The target was a lipoate--protein ligase from the TACK group.

Target sequence: MRRTSMGKTLKVEMTMNVSEGRIVNVTISGDFFAYPSETLEELELEIRGKTVEEALKIIDDYEGRVKLVGASLQDVKQLIQQAGREKPDRKSPA

Starting minibinder: NPSPSEEAVERLVRDIKRELRKYVDQDELYAEIAQKFLEAARENAEDGELDLVVTIPPTIEALMIFMKLAKAVDEVAKRHGFKAEFEVEFEQ

Modelled complex:
């Protein structure tokens, strides 16, 4: 199930396996840069298959390994927590 | 819901980000200055015009980065039909 949460400069789109309570996929996007740029993609990949609680701990491990310019990893954590608590997005008509 | 002009700005800013991402891994200063371009573009793109003021450290390295990124943004702006103008300011 797909879930979306948004901050001022940051958007998290998350697909979850509801029966297992685990993240299938996450995309972190918005008006910011990651430095190094590939490290944010690595974080997204590491979060796959994890619970929200596990994902938050993984994000803590990325502090100091990647710098977000225009956003923060704390904002990413808040949006992931928000997305984990919200109901799945409805599909839009065509 | 965004208007057609807001959608054009969104497409422009997205492509500016994509282009500038090619530079940000060179060092942290590239990432910092690229972000200033991105924020300025989001705030100032309107009606086919992109008027950017970017504040940078007063060093030769920062100025050279500014010029490289401004050229990249200008090329993206042209592809989107925007007329870009750039101004640099120096931090104290």

Nothing was assayed; all structures and effects on binding were a model's predictions.

The first mutant made the replacements A34G and Q35N in the binder's second helix. Predicted affinity fell sharply, so the starting design stayed as the baseline, our best design so far. Both original residues had rested against target F33, while Q35 also touched target V69 and G70 and hydrogen-bonded to the target backbone at D31 and F33. The mutant could not be placed reliably, perhaps because glycine loosens helices and asparagine has less reach.

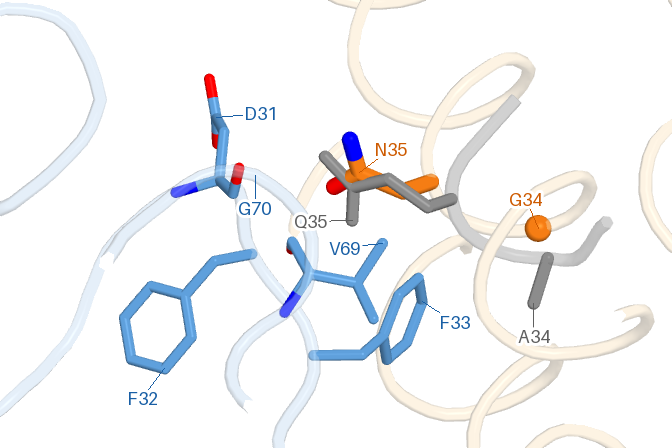
Q35N and A34G near target D31, F33 and V69, with old side chains gray, new ones orange and target residues blue. Here and below, any dashes link polar atoms that lie close in one sampled model; the text goes by what most predictions agree on, which may be fewer bonds.

Next came K17R, L20E, E32L and R42F, a large predicted loss. In the binder's first helix, K17 had hydrogen-bonded to the target backbone at G30 and F32, and L20 had covered target F33. In the second, E32 and R42 had formed salt bridges with target K67 and D31, respectively. No convincing complex emerged, and any of these replacements could have contributed.

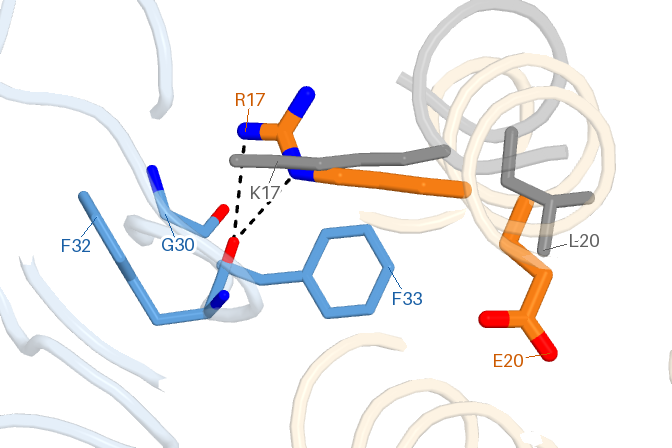
K17R and L20E beside target G30, F32 and F33.

With E28M, E32D, E46K and D47N, predicted affinity rose, and this mutant became the baseline. Binder positions 28 and 32 gave up their salt bridges to target K67, though M28 still lay against target Y35. Loop positions 46 and 47 made no lasting contact before or after. The contacts did not explain the gain.

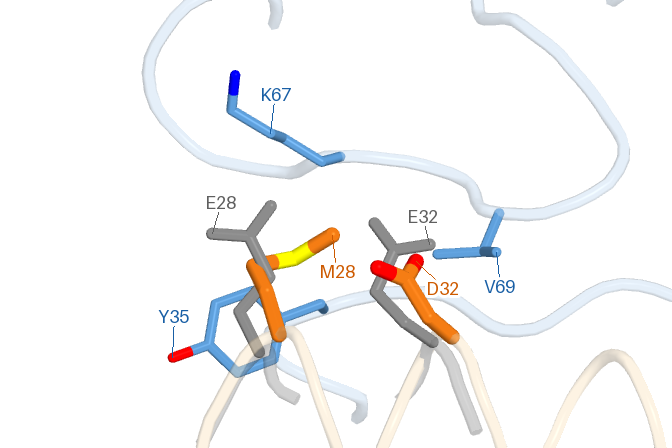
E28M and E32D with target Y35, K67 and V69.

Q35W left predicted affinity about the same and was not kept. Tryptophan preserved the packing against target F33, V69 and G70 and the backbone hydrogen bond to D31, but lost that to F33. Its ring NH may have partly stood in for glutamine's amide.

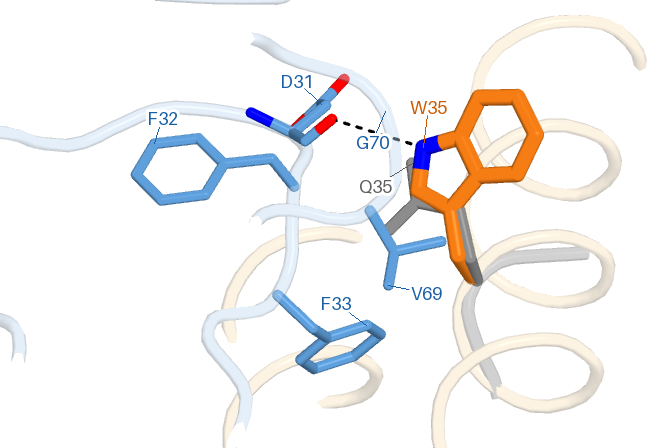
Q35W among target D31, F33, V69 and G70.

L20I with R42H came out far behind in the prediction, without a dependable binding arrangement. Histidine, shorter and mostly neutral, probably could not sustain arginine's salt bridge to target D31. Isoleucine's branching may also have fitted target F33 less well.

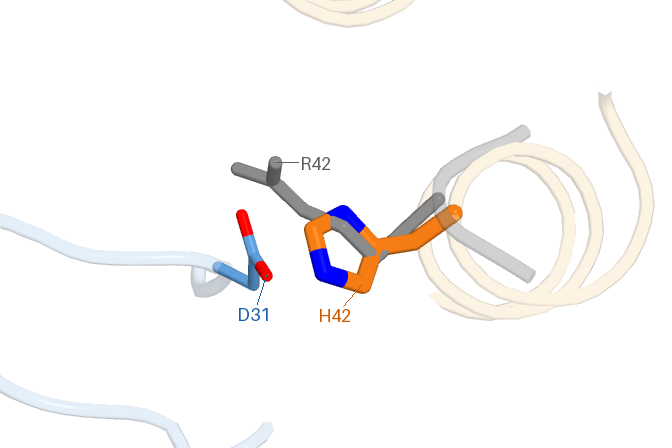
R42H and target D31.

K17V and R21L, both in the first helix, were expected to reduce affinity greatly. The mutant's placement was uncertain, but valine's side chain cannot supply lysine's hydrogen bonds to the target backbone. Leucine also put a hydrocarbon where arginine had met the polar target S37.

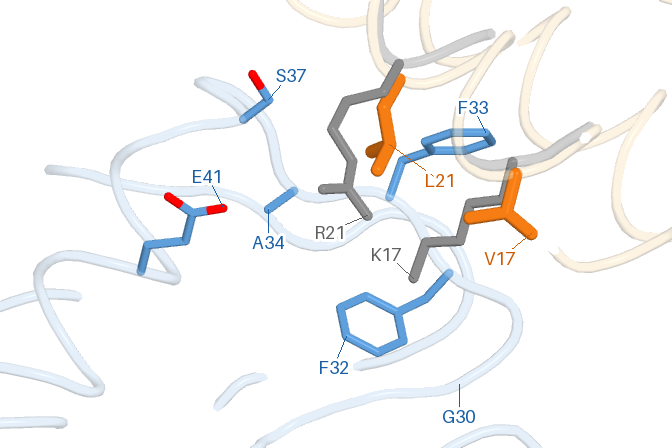
K17V and R21L overlaid on the baseline pose, near target G30, F32, F33 and S37.

For M28E with L29E, predicted affinity increased, and both were carried forward. The restored E28 added a hydrogen bond to its packing against target Y35, while binder position 29 remained without a steady partner. Elsewhere, binder E10 gained a salt bridge to target K8, although binder D25 and Q35 lost backbone hydrogen bonds to target S37 and F33. Neither replacement could be credited alone.

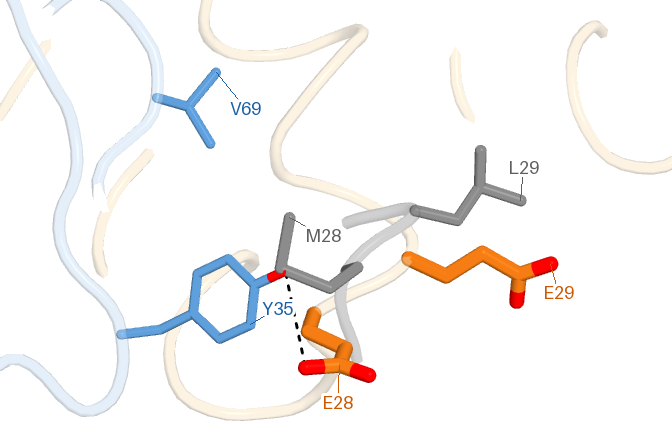
M28E and L29E with target Y35 and V69.

A mutant combining V13K, K17L, Q35L and R42N gave a large predicted loss. The leucines kept their packing on target F33 but lost the hydrogen bonds to the target backbone. N42 offered target D31 a hydrogen bond in place of a salt bridge, and binder K13 found no stable partner. Packing alone seemed insufficient here.

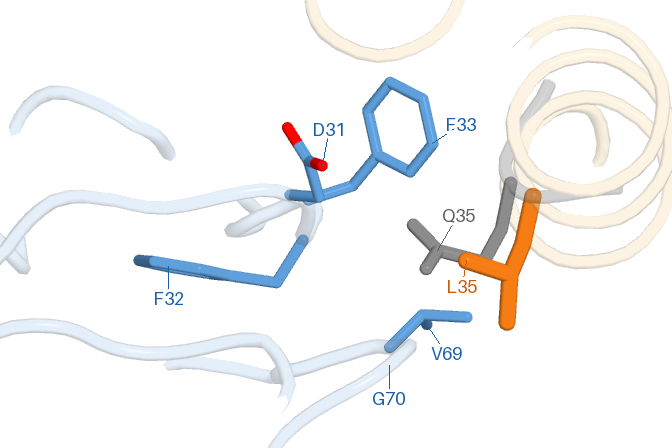
Q35L beside target D31, F33, V69 and G70.

Predicted affinity decreased steeply with K17I and E28V. I17 only grazed target D31 and F33, and V28 stayed against target Y35 without hydrogen-bonding to it. Binder R21 took over the bonds to the target backbone at G30 and F32, apparently without making up the difference.

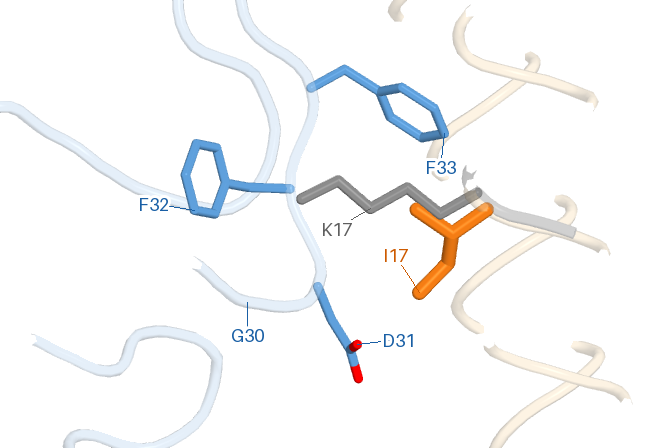
K17I near target G30, D31, F32 and F33.

L38P and E39D put the next mutant far behind in the prediction, with no trustworthy pose. L38 had lain against target D31 and F33, whereas E39 had only brushed target G70. Proline was the likelier culprit, since it tends to break helices, but it was not tested alone.

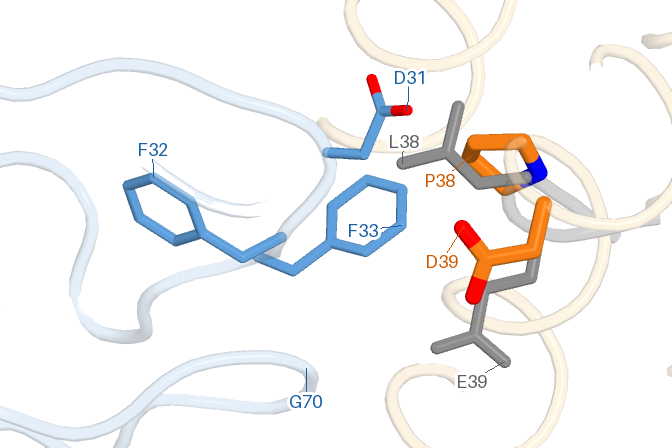
L38P and E39D overlaid on the baseline pose, by target D31, F33 and G70.

Q35S was expected to reduce affinity substantially. Serine still touched target V69 but lost the packing on F33 and G70 and the backbone bond to D31. Since tryptophan had been tolerated, this position appeared to need reach as well as a hydrogen-bond donor.

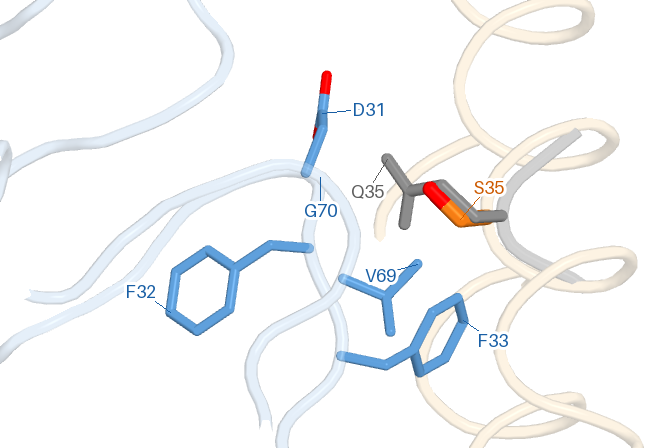
Q35S with target D31, F33, V69 and G70.

With R42Y, predicted affinity fell a long way, and no reliable complex formed in the model. Arginine had paired with target D31 while lying close to the positive target K8. Tyrosine removed that like-charge encounter, but the salt bridge presumably mattered more.

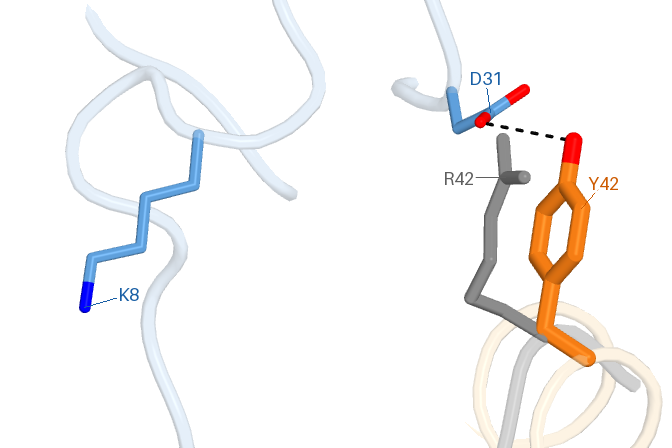
R42Y beside target K8 and D31.

R42E also brought a large predicted loss and an uncertain placement. Glutamate might have attracted target K8, but it probably faced repulsion from target D31, arginine's former partner.

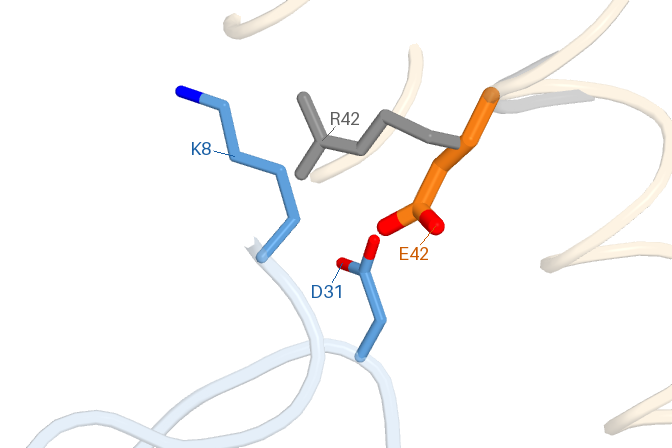
R42E overlaid on the baseline pose, with target K8 and D31.

The R42I mutant came out far behind in the prediction, again without a settled pose. Isoleucine had neither the length nor the charge to pair with target D31. Aromatic, acidic and aliphatic replacements had now fared alike, suggesting that the missing arginine was the common cause.

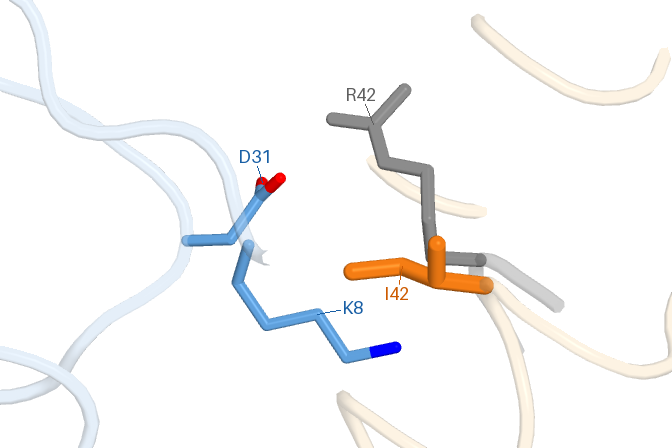
R42I near target K8 and D31.

K17V on its own lowered predicted affinity sharply. Valine lost the backbone hydrogen bonds to target G30 and F32 and scarcely reached F33. Binder R21 again moved in, while binder E10 lost its bridge to target K8. This isolated position 17, where lysine's long chain and charged tip both seemed useful.

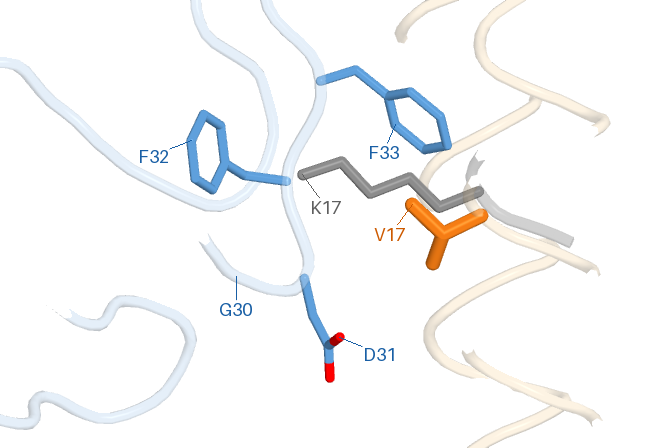
K17V among target G30, D31, F32 and F33.

A31Q with L38M produced a large predicted loss, and the model could not position the mutant with confidence. Glutamine may have crowded the space where alanine had lightly touched target Y35 and V69. Alternatively, flexible methionine may have fitted target D31 and F33 less snugly than leucine.

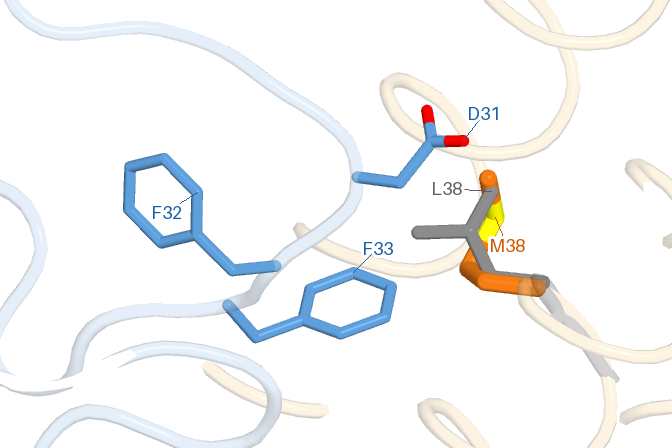
L38M overlaid on the baseline pose, near target D31, F32 and F33.

D32E was expected to enhance affinity, and it was kept. Aspartate had merely skimmed target V69, whereas glutamate, one methylene longer, formed a salt bridge with target K67. That extra reach plausibly explained the gain, along with binder D25 recovering its packing and backbone bond at target S37.

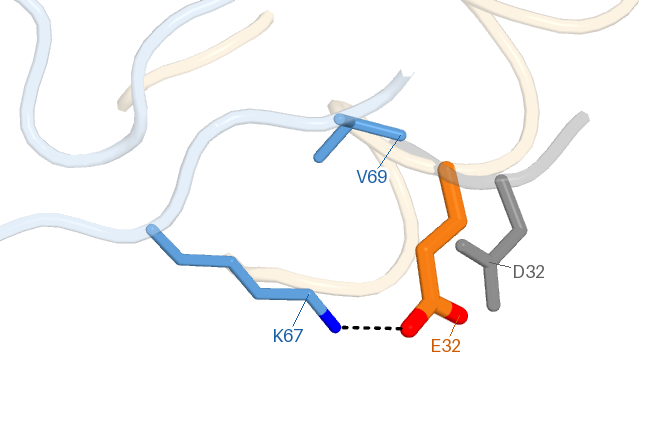
D32E with target K67 and V69.

That mutant was the best design overall: NPSPSEEAVERLVRDIKRELRKYVDQDEEYAEIAQKFLEAARENAKNGELDLVVTIPPTIEALMIFMKLAKAVDEVAKRHGFKAEFEVEFEQ

It came out far ahead of the start in the prediction, yet differed only by L29E, E46K and D47N, because positions 28 and 32 had returned to glutamate. None of the lasting replacements touched the target steadily, so their own contacts did not explain the gain. An indirect effect was possible, such as the new salt bridge between binder E10 and target K8.

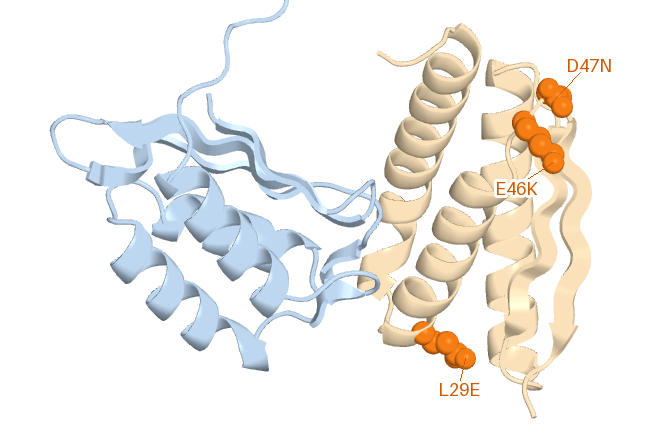
The final complex, with the target pale blue, the binder pale orange and side chains that differ from the start as orange spheres.

So what did this target want? The predictions favored nonpolar packing around target F33, supplied by binder L20, V24, A34 and L38, together with long hydrogen-bond donors reaching the target backbone from G30 to F33. That meant lysine at binder position 17 and glutamine at 35, where tryptophan was also tolerated.

Around that center, they favored arginine at binder position 42 for target D31, and glutamate over aspartate at 32 for target K67. The best model also paired binder E28 with target Y35 and K67, binder D25 with target S37, binder R21 with target E41, and binder E10 with target K8.

The clearest things to avoid were a short hydrophobic side chain at 17, serine at 35 and giving up arginine at 42. On the weaker evidence of combined replacements, the predictions also argued against putting glycine or proline into the second helix or disturbing the leucines around target F33.